The target is a protein tyrosine phosphatase from Bacillales.

Target sequence: MTQFDMKVIPFEAVLNFRDMGGYKTRDGRIVKNGLLYRSAALGKMTQADKVRFETLGVKTIFDYRDEHEARNNPNPTFKDAKYIQIPAKGNHAFEMPTNTGGHNFYKVVSPEMFRDFYAQMPFNNVSFKKLMATIQNPDNLGLVHHCAVGKDRTGIGGALILLALDVPEETIMQDYLETNIYLRPMVERMAQAIQDTFNDHELQQFHALMSAREDYLQAAFDAMDSKYGSKNVFLEQEFGLTTEKRQQLQEYCLC

Starting nanobody, numbered sequentially along the chain: QVQLQESGGGLVQAGGSLRLSCAASGIISDYYDMAWYRQTPGKQRERIAIIFNDGDTEYVDSVKGRFTISRDDAKNTMYLQMNSLIPEDTAVYYCNLAMYLGDLLFRFWGRGTQVTVSS

Predicted structure:
């Protein structure tokens, strides 16, 4: 694929919502549209957004957010879709010292910490185990999986799904990095709000933390290979996705 | 940068009331919750009340029915109305704000305000 098919579904108040279909697999098949979607949080959907969402035929909304995130921005209810919420990550609260002012934000969190998060996140993770089990039943598809902005937890979840569908890692990386295009309006508004209180270094750190970066997802891929030797062994050991189960999933999801 | 400024603490007789305020500035996210914690000497800081972004509240049993947390999002200010105070309520009270930036959570603290309930 020399150009990404524009799979963004236009919502008024939901960012980063896109169909995961259209990618070529290693054996030349293509991921079907209408089965798997990824997104930022859904809680700000307008009434028009809800009507549009209902046309997608979604059967499952899979939410990686913790209880406080979900409570602060709750998903709408849709009668034909079941809601699964299982936090993909434990406590990730960063405690800001009382007298930090605005400048210690970049001292608390760094790109290296993000690479470490990505390297650890795919392993022993109850949320991703549930995700990968859920997609194996075709009755659960159309499935939307999401976190707060659809970047990190959803980036890992999206990568796991596409690995199981035998999509090449380069293509998965390109899909992940497209998040930067779809989140740009949000990131620019936030940067505008802080530009008078953050110096240039702090703004660079802000952008690094709010971006999808190749080194972040690559750290997850490298950790999978380092621990298991290959992605297929990783998928089988962490998620029970044997060759037969991956083939069954591919039979349903690929065309 | 997020900054939290508490006010309203002081000395009060048992059975009295106080209203604590926490003004927040520098918030850059639409999604944050706010909470009051308190700490007595030698003990860990305890969350006593939280107000979520949707306005829902939760309280620990020791203050339920006596304390009311509220927020005014237009002013980015949280309040704690404390009624029927008892000497056991004597503590330093801290404002806390949990702000979500993308997939990250940052937790900010005020400097604290002393509340002393005399018998």
């Amino acid at each position: 694929m020399t150009q990404f098919d524009m799979k963004v579904i236009p919502f008024e108040a939901v960012l980063n919502f896109r169909d995961m279909g259209g990618y070529k697999t290693r054996d030349g098949r293509i991921v079907k549209n209408g089965l798997l979607y990824r997104s930022a949080a859904l809680g700000k959907m307008t009434q028009a957004d809800k009507v549009r969402f209902e046309t997608l035929g979604v059967k499952t909304i899979f939410d990686y957010r913790d209880e406080h995130e979900a409570r602060n921005n709750p998903n709408p209810t849709f009668k034909d879709a079941k809601y699964i919420q299982i936090p993909a990550k434990g406590n990730h609260a960063f405690e800001m010292p009382t007298n930090t002012g605005g400048h210690n934000f970049y001292k608390v969190v760094s790109p290296e910490m993000f690479r470490d998060f990505y390297a650890q996140m795919p392993f022993n993770n109850v949320s991703f185990k549930k995700l990968m089990a859920t997609i194996q039943n075709p009755d659960n598809l159309g499935l939307v999986h999401h976190c707060a902005v659809g970047k990190d937890r959803t980036g890992i979840g999206g990568a796991l799904i596409l690995l199981a569908l035998d999509v090449p890692e380069e293509t998965i990386m390109q899909d992940y990095l497209e998040t930067n295009i779809y989140l740009r309006p949000m990131v620019e508004r936030m940067a505008q709000a802080i530009q008078d209180t953050f110096n240039d270094h702090e703004l660079q750190q802000f952008h690094a933390l709010m971006s999808a970066r190749e080194d972040y997802l690559q750290a997850a891929f490298d950790a999978m290979d380092s621990k298991y030797g290959s992605k297929n062994v990783f998928l089988e050991q962490e998620f029970g996705l044997t060759t037969e189960k991956r083939q069954q999933l591919q039979e349903y999801c690929l065309c | 940068q997020v900054q939290l400024q508490e006010s309203g603490g002081g000395l009060v007789q048992a059975g009295g009331s106080l209203r604590l305020s926490c003004a927040a500035s520098g918030i850059i996210s639409d999604y944050y919750d706010m909470a009051w914690y308190r700490q007595t000497p030698g003990k860990q800081r305890e969350r006593i009340a939280i107000i979520f972004n949707d306005g829902d509240t939760e309280y620990v049993d020791s203050v339920k029915g006596r304390f009311t947390i509220s927020r005014d999002d237009a002013k980015n200010t949280m309040y704690l109305q404390m009624n029927s105070l008892i000497p056991e309520d004597t503590a330093v009270y801290y404002c806390n704000l949990a702000m979500y930036l993308g997939d990250l959570l940052f937790r900010f603290w005020g400097r604290g305000t002393q509340v002393t309930v005399s018998s």

All structures and binding outcomes here are computer predictions, not measurements.

## Variant 1: position 33

The binder changes from D to E at position 33, in CDR1, where the aspartate only grazes target H68 and N72. Predicted binding is unchanged, and the starting design remains the running best. The longer glutamate hydrogen-bonds to both residues, so new hydrogen bonds need not bring a gain.

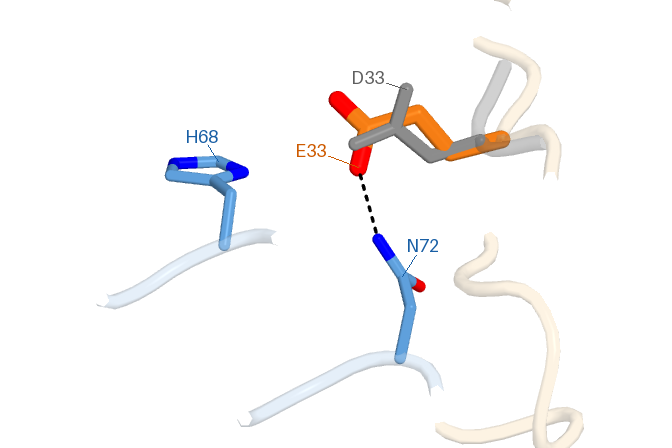
D to E at binder position 33, with the old side chain gray, the new one orange, and target H68 and N72 blue. Dashes in these pictures mark polar contacts in a single prediction; the discussion ignores those that don't recur across predictions.

## Variant 2: positions 52 and 53

CDR2 takes F to R at position 52 and N to S at position 53. F52 rests against target H68 and R71, while N53 hydrogen-bonds to target N72. The variant ranks worse and is dropped. Its pose is uncertain, though an arginine beside target R71 could plausibly be repelled.

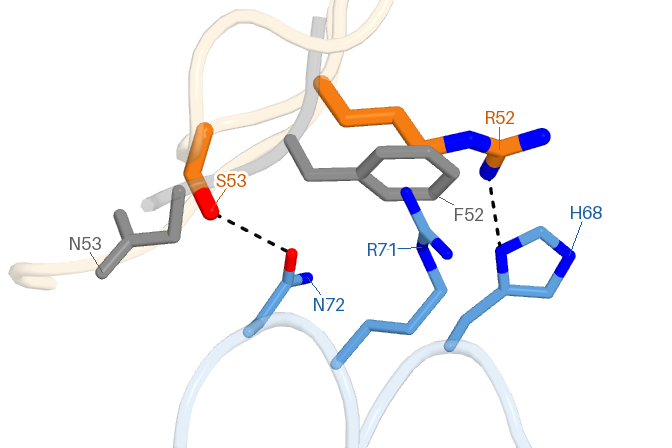
F to R at position 52 and N to S at 53, near target H68, R71 and N72.

## Variant 3: positions 32 and 102

The mutations are Y to P at position 32 in CDR1 and G to R at position 102 in CDR3. Y32 brushes target N72, and G102 lies loosely against target A148, V149 and M210. The calculation disfavors the pair and finds no reliable pose. Either mutation might disturb its loop's shape.

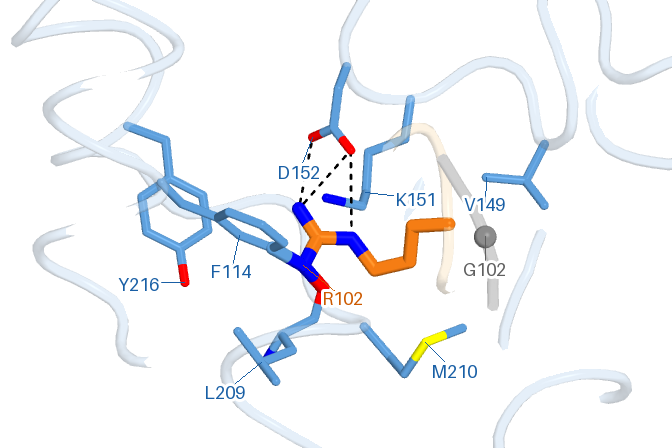
G to R at position 102, near target V149, K151, D152 and M210.

## Variant 4: positions 103 and 105

CDR3 takes D to S at position 103 and L to W at position 105. D103 forms a salt bridge with target R153, while L105 touches target A93 and pairs its backbone with F94. This is a poorer predicted binder, with no dependable placement. Lost charge or added bulk could be responsible.

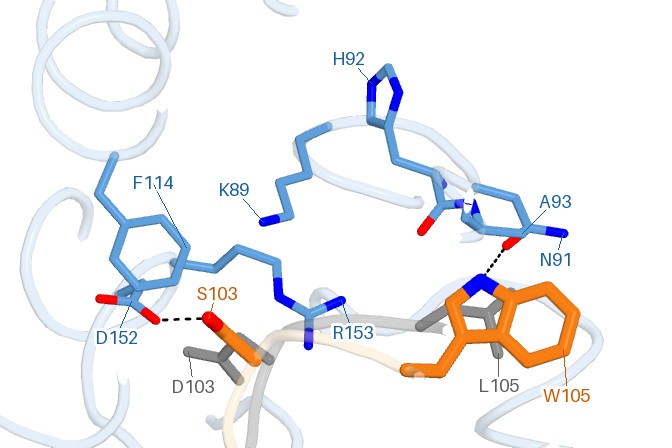
D to S at position 103 and L to W at 105, near target H92, A93, D152 and R153.

## Variant 5: positions 31 and 33

CDR1 takes Y to F at position 31 and D to W at position 33. Y31 hydrogen-bonds to target K44 and touches N73, while D33 hardly reaches the target. Predicted binding is improved, and this becomes the running best.

F31 loses the hydrogen bond, but W33 lies against target H68, E69 and N72, and binder Y32, I50 and F52 gain contacts nearby. The broad indole probably fills space that aspartate leaves empty, although neither mutation is tested alone.

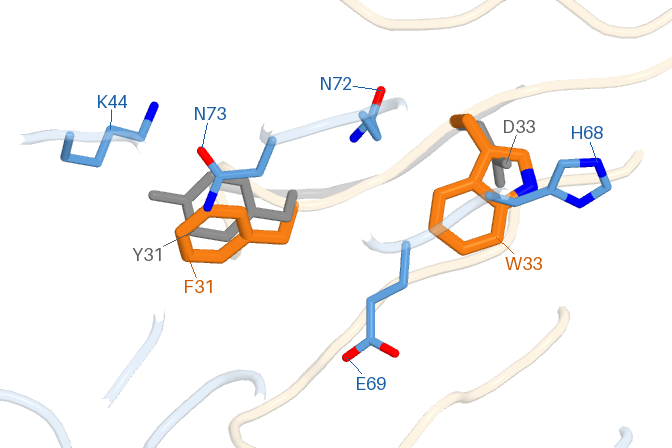
Y to F at position 31 and D to W at 33, near target K44, H68, E69, N72 and N73.

## Variant 6: positions 102 and 108

Next come G to H at position 102 and F to P at position 108, both in CDR3. The glycine makes only glancing contact, while F108 leans on target M96 and F105. The variant ranks far worse and cannot be placed confidently. Histidine may crowd the loop, or proline may distort its backbone.

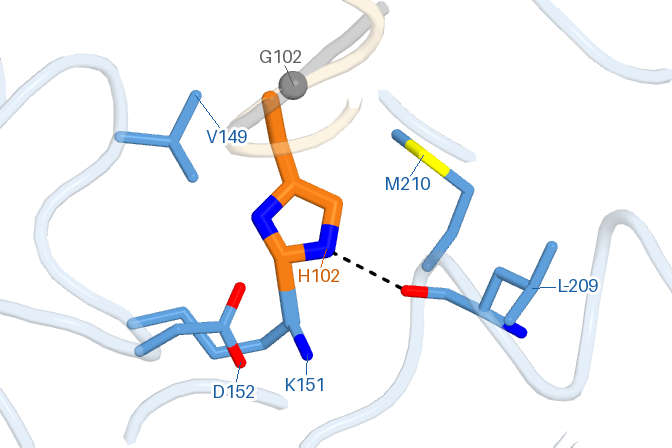
G to H at position 102, near target V149, K151, D152 and M210.

## Variant 7: position 101

The mutation is L to F at position 101, where the CDR3 leucine contacts target F105 and Y106. Predicted binding is reduced, so leucine stays. The ring touches target F105, M190, F206 and M210, a seemingly suitable hydrophobic patch, and these contacts do not explain the loss.

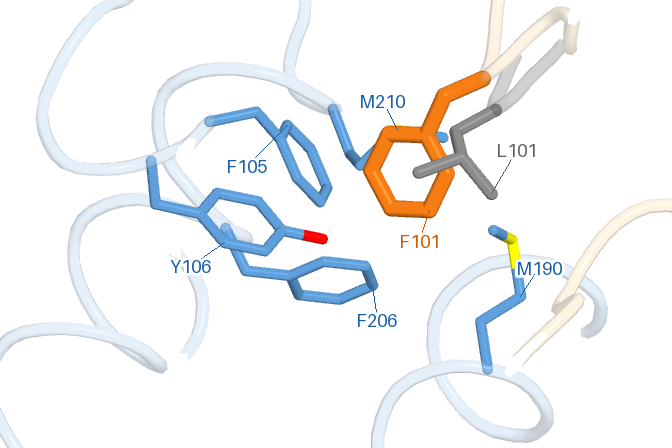
L to F at position 101, among target F105, Y106, M190, F206 and M210.

## Variant 8: position 100

CDR3 changes from Y to A at position 100, where the tyrosine hydrogen-bonds to target D66 and E69. The calculation favors this variant, which becomes the running best. Alanine makes no lasting target contact. Perhaps the tyrosine's bonds do not repay the cost of fitting a large ring beside two carboxylates.

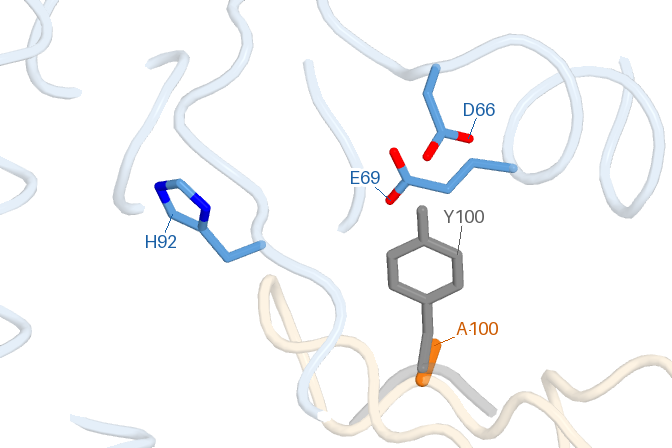
Y to A at position 100, near target D66, E69 and H92.

## Variant 9: positions 105 and 108

The mutations are L to I at position 105 and F to Y at position 108. L105 lies along target A93 and F94, and F108 touches target M96. The variant ranks far better, and both mutations join the running best.

I105 keeps its predecessor's contacts, reaches target E69 and H92, and adds a backbone hydrogen bond to H92. Y108 stays on M96, and binder R111 now meets target N99. Beta-branched isoleucine suits an extended backbone and may steady the pairing with the target strand, but the credit cannot be divided.

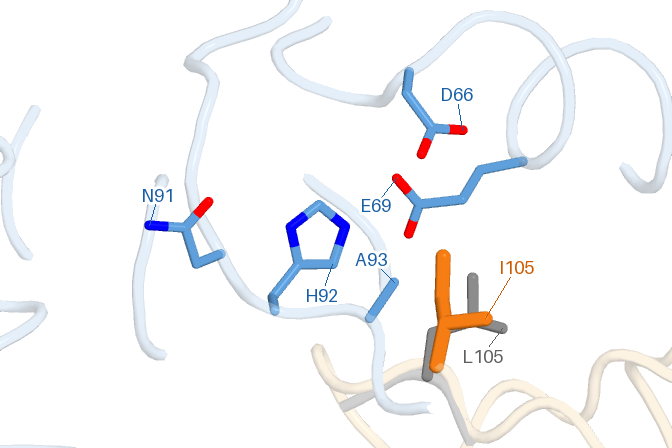
L to I at position 105, near target E69, H92 and A93.

## Variant 10: positions 31 and 102

This variant combines F to Y at position 31 with G to W at position 102. F31 now rests on target K44 and N73, while G102 skims the surface. Predicted binding is greatly reduced.

Y31 regains its K44 hydrogen bond, and W102 contacts a hydrophobic patch including target V149, V187 and M210. However, binder D103 loses its bond to the backbone of target K151, suggesting that added bulk shifts the loop.

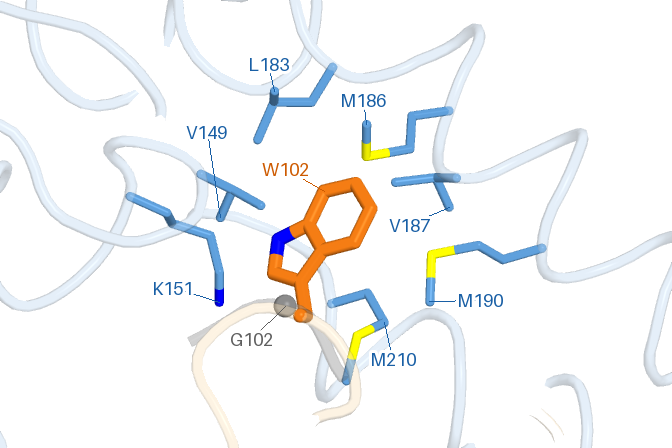
G to W at position 102, among target V149, L183, V187, M190 and M210.

## Variant 11: positions 31 and 105

F to Y at position 31, beside target K44 and N73, is now paired with I to K at position 105, which lies along target H92 to F94. The result is a much poorer predicted binder. K105 gains a salt bridge with target D66 but loses the backbone bond to H92, and binder I50, L101 and L104 each lose a contact. Looser packing may outweigh the new charge pair, though Y31 could also contribute.

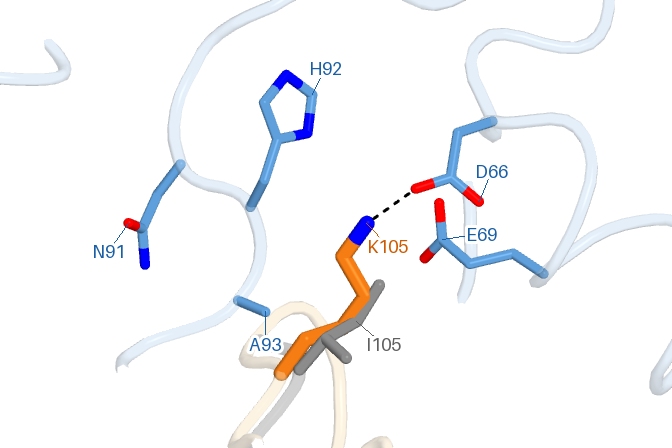
I to K at position 105, near target D66, E69, H92 and A93.

## Variant 12: positions 32 and 52

Here the mutations are Y to R at position 32 and F to I at position 52. Y32 lightly touches target N72, while F52 covers target H68, R71 and N72. The calculation strongly disfavors the pair, leaving the pose unresolved. The flat ring at 52 may matter, but neither of its replacements is tested alone.

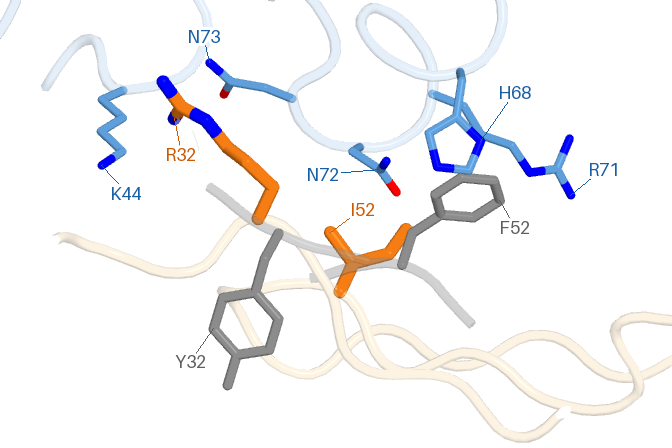
Y to R at position 32 and F to I at 52, near target K44, H68, R71 and N72.

## Variant 13: positions 104 and 108

CDR3 takes L to I at position 104 and Y to L at position 108. L104 nestles among target H92, V109 and F114, and Y108 rests on target M96. The variant ranks far worse.

I104 keeps F114 but trades its other partners for F94 and L209. L108 still touches M96, yet binder R107 loses its salt bridge with target E95. Altered side-chain shapes may unsettle this stretch.

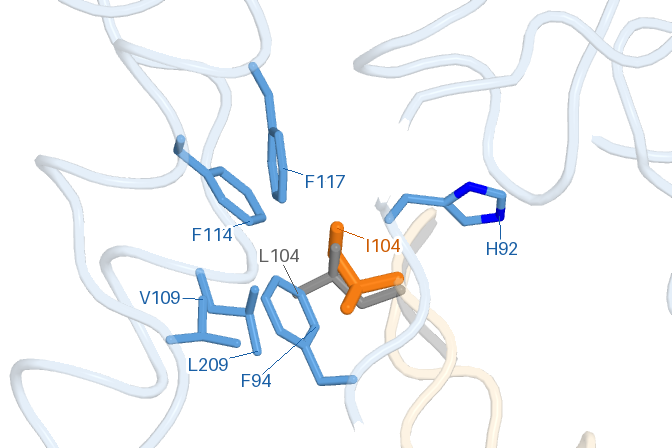
L to I at position 104, among target H92, F94, V109, F114 and L209.

## Variant 14: position 103

The sole mutation is D to N at position 103. The aspartate accepts backbone hydrogen bonds from target A148, V149, K151 and D152 and pairs with R153, despite the like charge of D152. Predicted binding is sharply reduced.

Of these bonds, asparagine keeps only one to D152. This target loop carries the phosphate-binding motif typical of tyrosine phosphatases. Since the two side chains are similar in size, the negative charge is probably what the site needs.

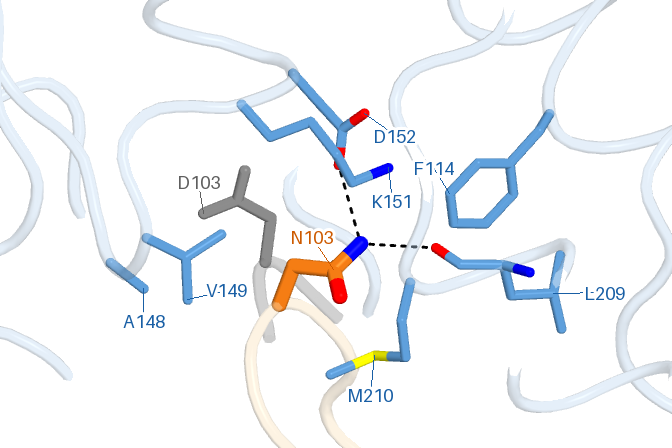
D to N at position 103, beside target A148, V149, K151 and D152.

## Variant 15: positions 104 and 105

L to I at position 104 comes with I to L at position 105. The old residues contact target H92, V109 and F114, and target E69 and H92 to F94, respectively. The swap is disfavored by the calculation. I104 loses V109, while L105 keeps both backbone bonds but loses packing against E69 and H92. Branching position seems to matter even at equal size.

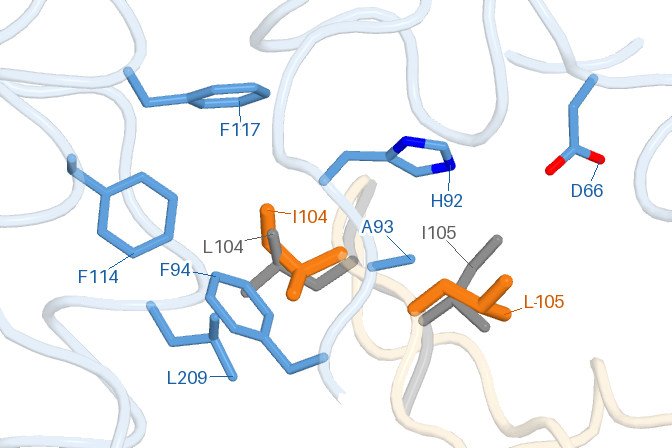
L to I at position 104 and I to L at 105, near target H92, A93, F94 and F114.

## Variant 16: positions 31 and 101

The binder takes F to L at position 31 and L to F at position 101. F31 touches target K44 and N73, and L101 touches target F105 and M190. This variant ranks worse. L31 loses K44, while F101 again reaches F206 and M210. The earlier single mutation suggests that F101 accounts for at least part of the drop.

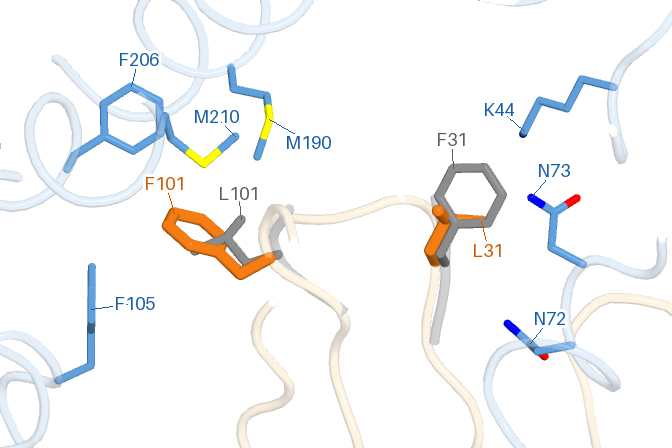
F to L at position 31 and L to F at 101, near target K44, N73, F105, M190 and F206.

## Variant 17: positions 28 and 103

The mutations are I to D at position 28 and D to T at position 103. I28, in CDR1, contacts target I194, while D103 sits in the loop beside target R153. Predicted binding is much reduced, and no trustworthy pose emerges. Removing the carboxylate at 103 is a likely cause, and placing a charge against hydrophobic I194 may add to it.

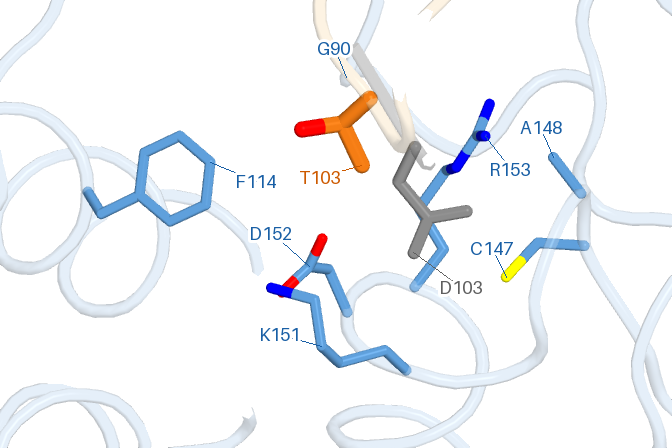
D to T at position 103, near target C147, A148, D152 and R153.

## The resulting design and its interface

The overall best is variant 9, a far better predicted binder than the starting nanobody. It carries Y to F at position 31, D to W at 33, Y to A at 100, L to I at 105 and F to Y at 108.

Final sequence: QVQLQESGGGLVQAGGSLRLSCAASGIISDFYWMAWYRQTPGKQRERIAIIFNDGDTEYVDSVKGRFTISRDDAKNTMYLQMNSLIPEDTAVYYCNLAMALGDLIFRYWGRGTQVTVSS

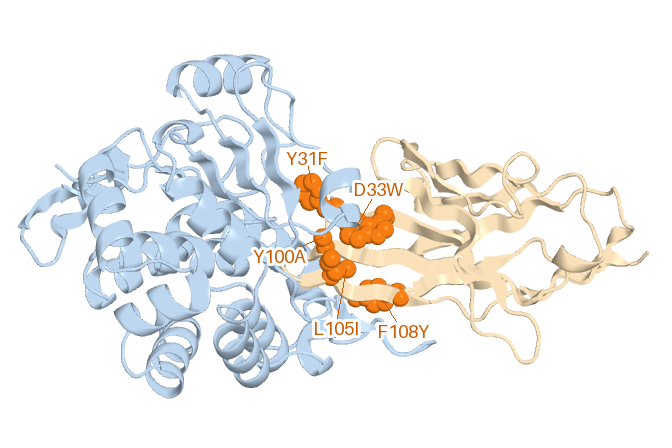
The final complex, with the target pale blue, the binder pale orange and the mutated side chains as orange spheres.

The predictions favor a CDR3 anchored by aspartate at 103, facing the target's A148 to R153 loop. Around it, they favor small alanine at 100, leucine at 101 and 104, and glycine at 102. Binder I105 and R107 pair their backbones with target H92, F94 and M96, with aromatic residues at 106 and 108 packed alongside and R107 bridging to target E95.

At the target's H68 to N73 patch, the favored design offers aromatic rings at 31, 33 and 52, hydrogen bonds from N53, and acidic D56 and E58 against target R71. Those two acids, like F106 and R107, are never varied.

The calculations argue against neutralizing position 103 or putting phenylalanine at 101. Less certainly, since the evidence comes from paired mutations, they disfavor bulk at 102, isoleucine at 104 and loss of the ring at 52 or 108. Extra contacts alone are a poor guide to predicted binding on this target.